A binder for this site on a HIT domain-containing protein from Actinomycetes faced a mixed chemical problem: polar histidines lay among aliphatic side chains on the target's strands, bordered by loops rich in proline and small polar residues. Covering such a surface means shielding its nonpolar parts from water without stranding its polar groups.

Target sequence: MNETHRAPDQGRLRTGPRRADISSTASCVFCAIAAEQAPATVVRRWDTVIAIRPRHPVTSGHVLVIPHTHVADVGVDPTVSAHTMACAAELAAELAACNVITSRGSAATQSVFHLHVHVVPRAGGDGLPLPWTPQQAAQQAVASPAGARS

Starting binder sequence: RRYSLDGVSSPWMLFLMYLEYLELFAFAAENDEISEEEREELRRFFEELRRRYYERRRARDAAAAR

Predicted complex (target, then binder):
Amino acid sequence: MNETHRAPDQGRLRTGPRRADISSTASCVFCAIAAEQAPATVVRRWDTVIAIRPRHPVTSGHVLVIPHTHVADVGVDPTVSAHTMACAAELAAELAACNVITSRGSAATQSVFHLHVHVVPRAGGDGLPLPWTPQQAAQQAVASPAGARS
Amino acid sequence: RRYSLDGVSSPWMLFLMYLEYLELFAFAAENDEISEEEREELRRFFEELRRRYYERRRARDAAAAR
């Protein structure tokens, strides 16, 4: 009698939804959004890719570009990643400046294990950091009056 | 704890965490499959992350203005 797998509370699987993008698409938030089973503000659709507005954008125009195919990250399926990037590039081409960012693994801060690509518009003085932000601060000091060097 | 800022001091890493965890927090607010305990843990983590992120932006902006 394998009653524990049949869960008396329904066919709903309540195992950690953080792990769903590895084992099942049914609990993946981005799969649900792509299938129109969860709400999102859609910016653009391609045949197998969707672009949505994040609920909490880091700056005006911040977009997430997400393939319908459930792959964990940019390293899993290069063909899916290449197509996702091509779609992101179409959005990037409409901006004067942007960063295009995707993360693989928790050490790189990945928290949803369905490939997603951030398109983040940039403007001078916007205050958003880069990997070289301390170096950029030093270059700003060089551009100031002669006493601000370092 | 599954969400920690211990040892995170890089402005870039804070920014990446802000990018990645904002959507997780928004999803948690709308997903009833996440326990109340996990939702509260995410909320505290996000509030601390936001606080550190905006403190670093203000400090950087102040330094640039000098």

The 66-residue minibinder laid its first helix across the site, while its second helix added a few contacts. Each round made one or more replacements in the binder and was compared with the running best. All structures and outcomes were computed, and none was checked by experiment.

## Round 1: E23L

E23L, in the first helix, was predicted to be damaging. The binder's Glu23 had rested against target Pro54 and Leu64 and hydrogen-bonded to the backbone of Arg55. Leucine cannot make that bond, which may have mattered in this background, but the variant could not be placed reliably on the target. The starting design remained the running best.

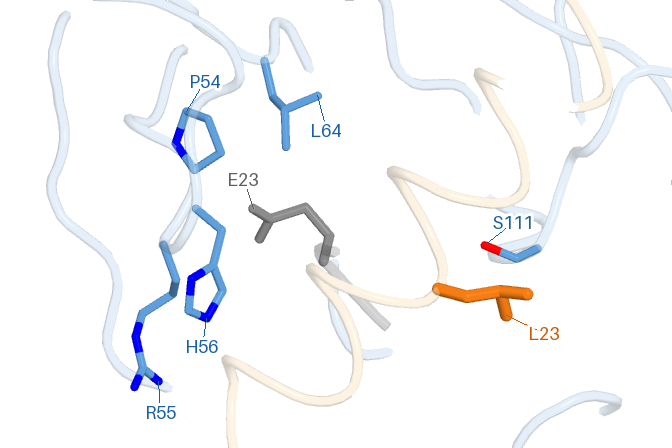
E23L overlaid on the earlier pose, with the old side chain gray, the new one orange and target residues, including Pro54, Arg55 and Leu64, blue. Dashes in these pictures mark polar contacts in a single prediction; the text goes by what most predictions agree on, which may be fewer bonds.

## Round 2: L19Y

With L19Y, the binder was predicted to bind more weakly. Its Leu19, in the first helix, had touched target Val58 and His118. No dependable pose emerged for the variant, so it is only an inference that a rigid ring with a hydroxyl fitted this space poorly. Leucine stayed.

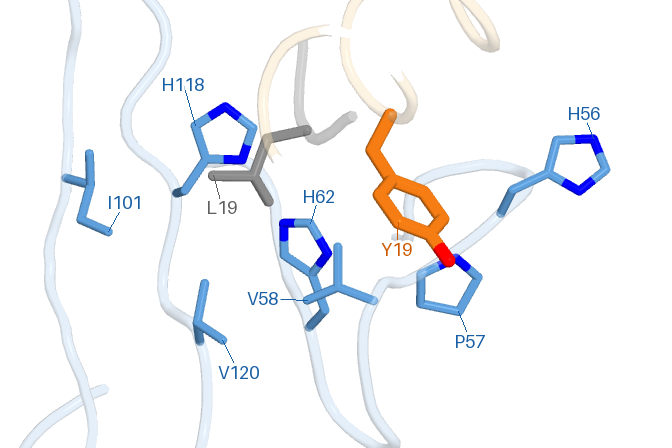
L19Y among target residues including Val58, His62, Ile101 and His118.

## Round 3: L19R/L22G/L24Y/F27Y

L19R/L22G/L24Y/F27Y was inferior by the score and was dropped. In the first helix, binder Leu19 had met target Val58 and His118, binder Leu22 target His56, and binder Phe27 target Val29, while binder Leu24 only grazed target Ser111. Burying a charge at position 19 was a plausible cost, but four replacements and an uncertain pose left the cause open.

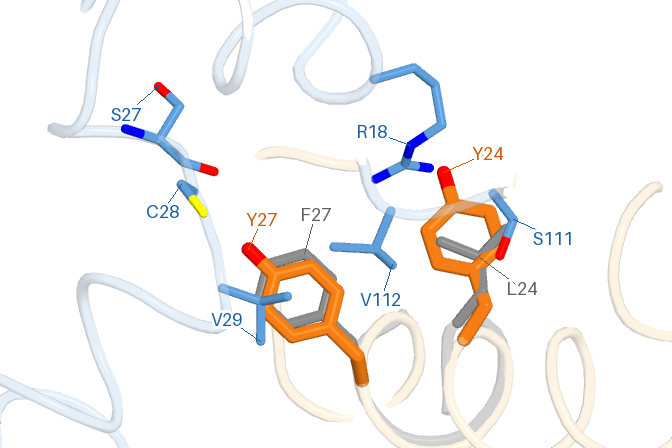
F27Y and L24Y overlaid on the earlier pose, near target Val29, Ser111 and Val112.

## Round 4: D61R

D61R, in the second helix, was predicted to be tolerated, with no clear gain. The binder's Asp61 had lacked a steady partner, whereas arginine lay against target Asp126 and hydrogen-bonded to its backbone. As the pose shifted, binder Arg57 reached target Leu128, but binder Trp12 lost target Ile101. These changes may have cancelled out, and the replacement was not kept.

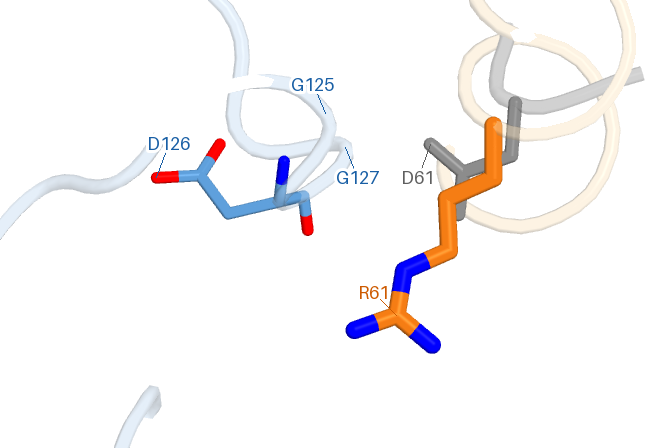
D61R beside target Gly125, Asp126 and Gly127, with the old binder overlaid on the new pose.

## Round 5: L19M/E23L/F27Y/D32P

L19M/E23L/F27Y/D32P was predicted to bind far more tightly and became the running best. The binder's Met19 retained target Val58 and His118 and added His62 and Ile101, as might suit a longer, flexible chain. Binder Leu23 gave up the bond to target Arg55 and sat against Leu64 and His116. Binder Tyr27 extended its reach from target Val29 to Phe30, Ile33 and Arg55, and Pro32, in a binder loop, made a new contact with target Ser27.

In the shifted pose, the backbone of binder Ala26 hydrogen-bonded to target Arg55, perhaps making up for the lost glutamate. No single replacement could be credited, but E23L, unfavorable alone, showed that a residue must be judged in its surroundings.

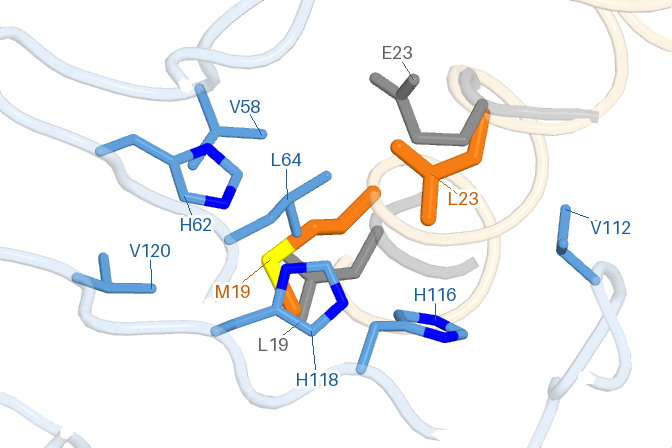
L19M and E23L with target Val58, His62, Leu64, His116 and His118.

## Round 6: L22G

L22G was computed to be favorable and was carried forward. The binder's Leu22 had leaned on target His56, which glycine hardly reached. The pose moved, however, and binder Phe25 and Phe46 both closed onto that histidine, although binder Trp12 lost target Ile101. Glycine usually destabilizes a helix, but removing the side chain may have made room for the two rings.

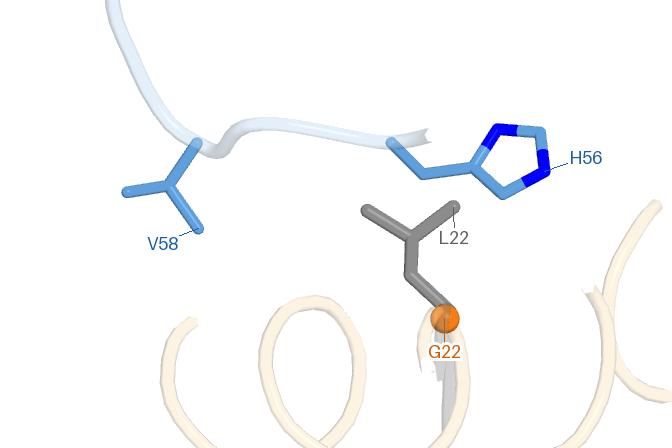
L22G next to target His56 and Val58.

## Round 7: Y21H/L23F

The first-helix pair Y21H/L23F was predicted to be severely damaging and was discarded. Binder His21 touched target Ser111, as tyrosine had. Binder Phe23 kept target Leu64, lost His116 and gained Phe30, Pro54 and His118. These contacts did not explain so large a decline. The ring may have crowded position 23, but its effect could not be separated from that of losing the tyrosine.

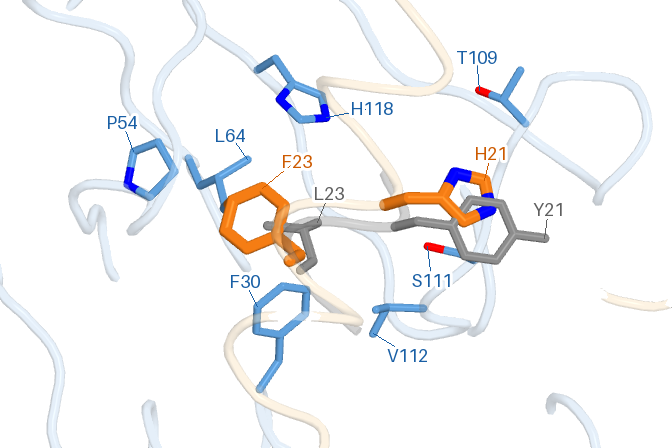
L23F and Y21H with target Phe30, Pro54, Leu64, Ser111 and His118.

## Round 8: E20M

On its own, E20M was computed to be highly unfavorable. The binder's Glu20, in the first helix, had hydrogen-bonded to target His116 and His118 while lying against Thr109 and Gln110. Methionine is similar in length but has no carboxylate to accept those bonds, and the variant found no credible pose. The histidines probably needed their polar partner, and glutamate was retained.

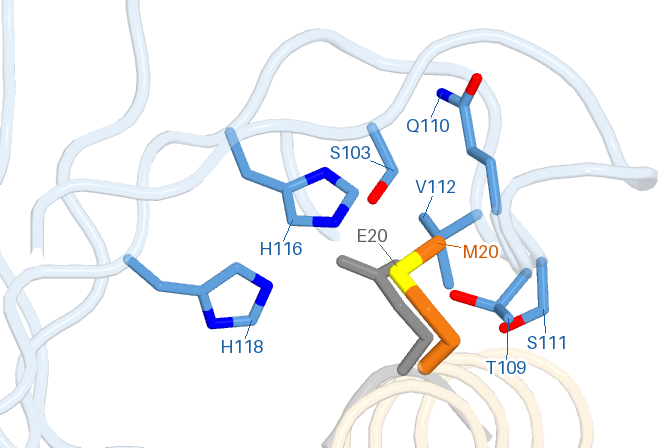
E20M overlaid on the earlier pose, among target Thr109, Gln110, Ser111, His116 and His118.

## Round 9: M19W/E20Y/L24S/R60Q

M19W/E20Y/L24S/R60Q was far inferior by the score, leaving the running best unchanged. Large rings replaced binder Met19 and Glu20, both of which had engaged target His118. Binder Leu24 had covered target Ser111 and Val112, and binder Arg60, in the second helix, had bonded to the backbone of target Gly127. The new contacts could not be modelled with confidence. Given round 8, losing the carboxylate might have been enough.

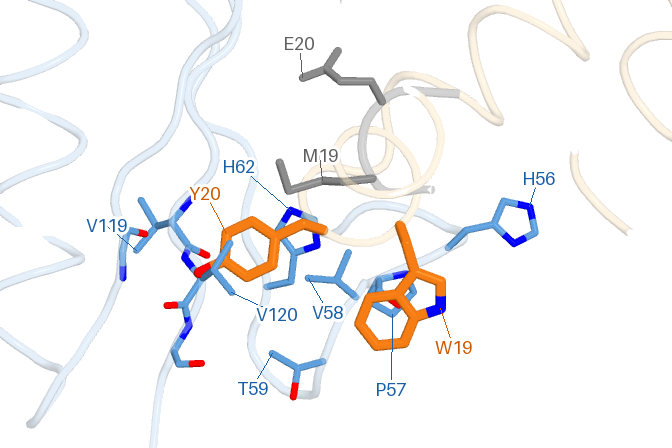
E20Y and M19W overlaid on the earlier pose, near target His56, Val58, His62 and Val120.

## Round 10: Y21R

The Y21R variant was predicted to bind more weakly and was set aside. Where the binder's Tyr21 had packed against target Ser111, arginine formed a hydrogen bond. Elsewhere, binder Tyr27 gained target Phe30 and binder Leu24 lost target Val112. A bond from a flexible side chain, made in competition with water, may have been worth less than the ring's packing.

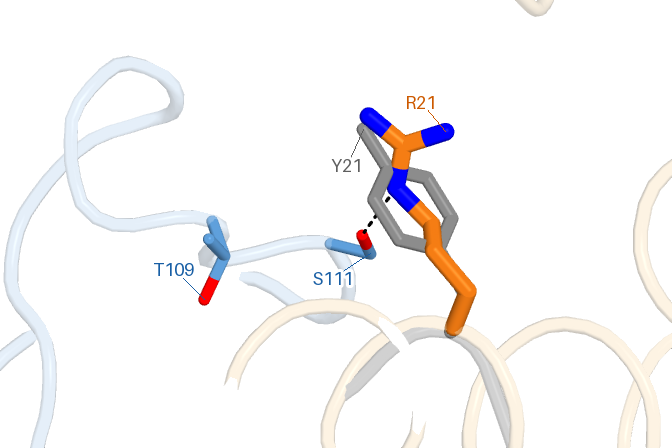
Y21R beside target Thr109 and Ser111.

## Round 11: W12I/F15L/A26Q/R60Q

Together, W12I/F15L/A26Q/R60Q was computed to be unfavorable and was not adopted. Early in the binder's first helix, Ile12 held target Leu130 and Pro131 but lost tryptophan's contact with Pro129. Binder Leu15 added target Leu128 to Val58 and Pro129, and binder Gln26 bonded to the backbone of target Arg55. Binder Gln60 lost the bond to target Gly127, and in the shifted pose binder Met19 left target His62 and Ile101. The losses apparently outweighed the gains.

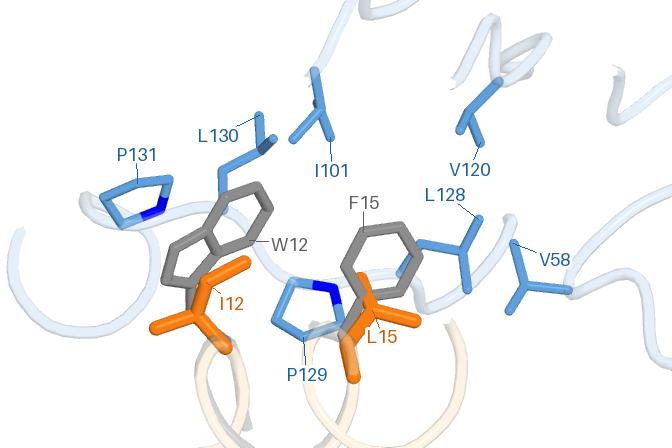
F15L and W12I with target Val58, Ile101 and Leu128 through Pro131.

## Round 12: F15M/Y53F

F15M/Y53F was predicted to be advantageous, giving a new running best. Binder Met15 kept target Val58 and Pro129 and added Leu128. In the second helix, binder Phe53 packed against target Val58, whose backbone the tyrosine had hydrogen-bonded. Target Ile101 lost its contact with binder Met19 and gained one with binder Trp12. Nonpolar packing around the valine may have repaid the lost bond, though neither replacement was tested alone.

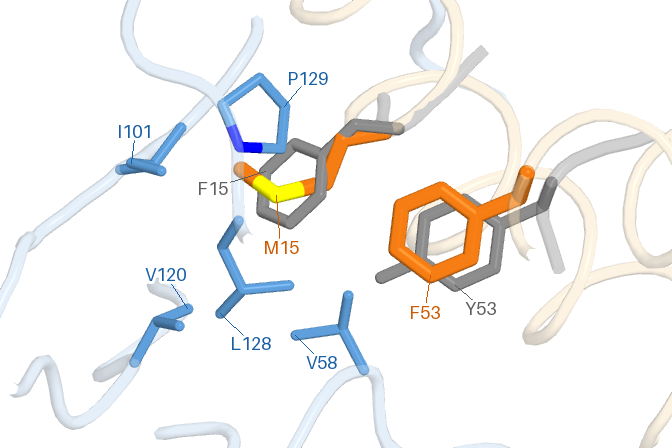
F15M and Y53F near target Val58, Ile101, Leu128 and Pro129.

## Round 13: D61R

D61R was superior by the score and was kept. The binder's Asp61 had only brushed target Gly127, whereas arginine lay against both Asp126 and Gly127. Binder Arg57 also gained a hydrogen bond to target Thr59 and contact with Gly127, and binder Tyr27 touched target Phe30. A positive charge should suit the neighborhood of an aspartate, but the same replacement had been neutral in round 4, so its benefit seemed to depend on the intervening changes.

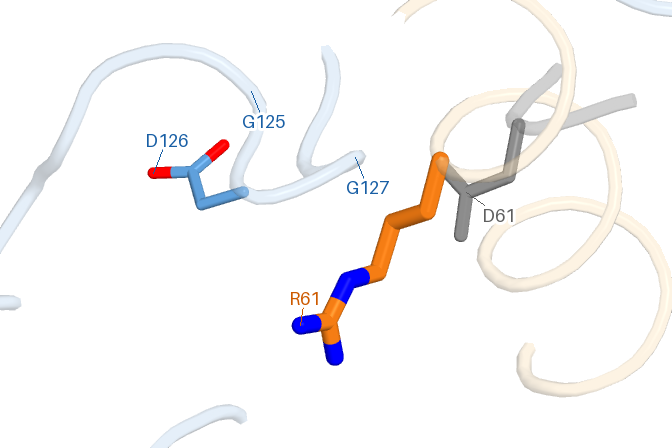
D61R with target Gly125, Asp126 and Gly127, the old binder superimposed on the new pose.

## Round 14: S4T

S4T was predicted to be tolerated, making essentially no difference. Neither serine nor threonine at this binder loop position had a lasting contact with the target. Binder Tyr27 lost target Phe30 at no evident cost, and the running best kept its serine.

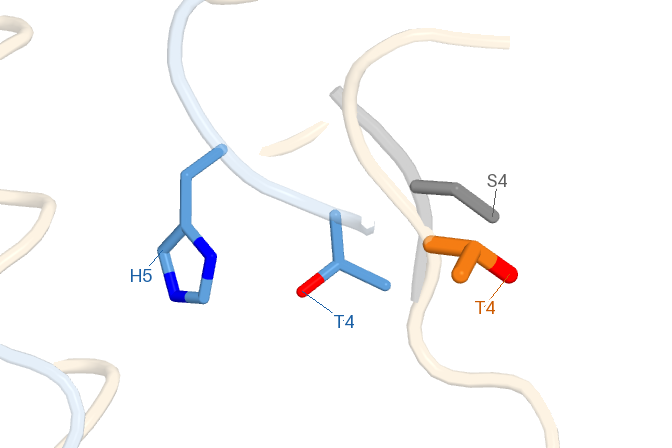
S4T shown with target Thr4 and His5.

## Round 15: W12Y/L16N/M17Q/R60W

W12Y/L16N/M17Q/R60W was predicted to be damaging and was not carried forward. Binder Tyr12 kept target Pro129 through Pro131 but lost Ile101. Binder Asn16 and Gln17 still touched target Thr109, and the asparagine added hydrogen bonds to it and to target Ser103. Binder Trp60 reached target Thr133 and Ala138 but surrendered the bond to Gly127, while binder Glu20 lost a bond to the backbone of target Ser111. Polar groups pay to shed water, so the new bonds may not have offset these losses.

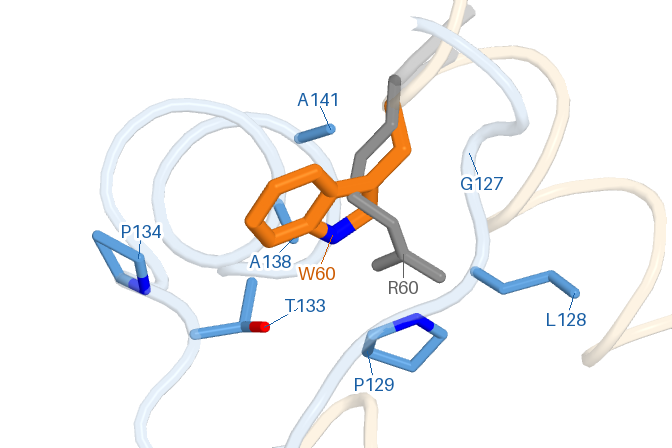
R60W among target Gly127, Pro129, Thr133 and Ala138.

## Round 16: R2D/W12M/E20N/F46H

With R2D/W12M/E20N/F46H, the binder was predicted to bind far more weakly, and the set was rejected. Its loop residue Arg2 had had no steady partner, but binder Trp12 had covered target Ile101 and Pro129 through Pro131, and binder Phe46 target His56. Asparagine at binder position 20, shorter than glutamate and uncharged, probably could not bridge target His116 and His118. That reading agreed with round 8, though no reliable pose was available to check it.

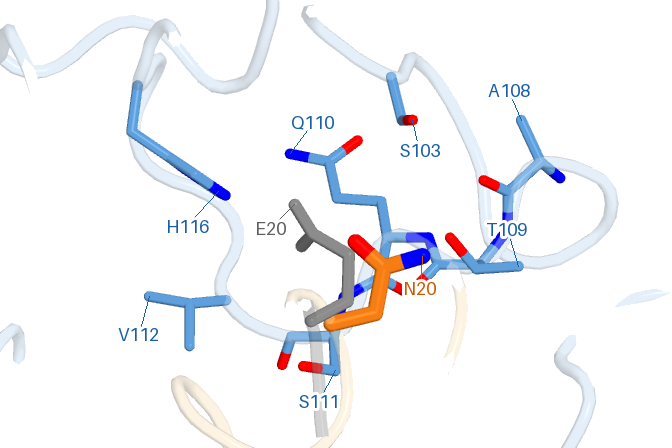
E20N overlaid on the earlier pose, near target Thr109, Gln110, Ser111 and His116.

## The final design and the site's preferences

The best design overall came from round 13 and carried F15M/L19M/L22G/E23L/F27Y/D32P/Y53F/D61R. It was predicted to bind far more tightly than the start, with a confidently modelled interface.

Final binder sequence: RRYSLDGVSSPWMLMLMYMEYGLLFAYAAENPEISEEEREELRRFFEELRRRFYERRRARRAAAAR

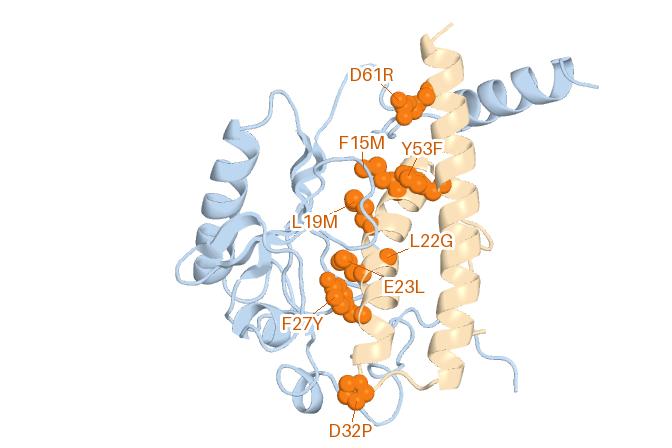
The whole final complex, with the target pale blue, the binder pale orange and side chains that differ from the start as orange spheres.

The predictions most clearly favored glutamate at binder position 20, hydrogen-bonded to target His116 and His118. Beside it, they favored nonpolar side chains without rings: binder Met19 against target Val58, His62 and His118, and binder Leu23 against target Phe30, Leu64 and His116. These arrived together with binder Pro32 and with Tyr27, which covered target Val29, Phe30 and Ile33, so the evidence supported them as a group.

Farther out, the favored binder had Trp12 and Met15 on the target loop around Pro129, Tyr21 on target Ser111, and Phe53 on target Val58. Glycine at binder position 22 appeared to let its Phe25 and Phe46 reach target His56. Arginines at binder positions 57, 60 and 61 engaged the target loop around Asp126 and Gly127.

The predictions argued against replacing binder Glu20, or placing tyrosine at 19 or arginine at 21. Less directly, because other replacements came along, they also disfavored arginine or tryptophan at 19, phenylalanine at 23 and smaller side chains at 12. Extra contacts or hydrogen bonds did not by themselves ensure tighter predicted binding, and the value of a replacement could change with the rest of the binder.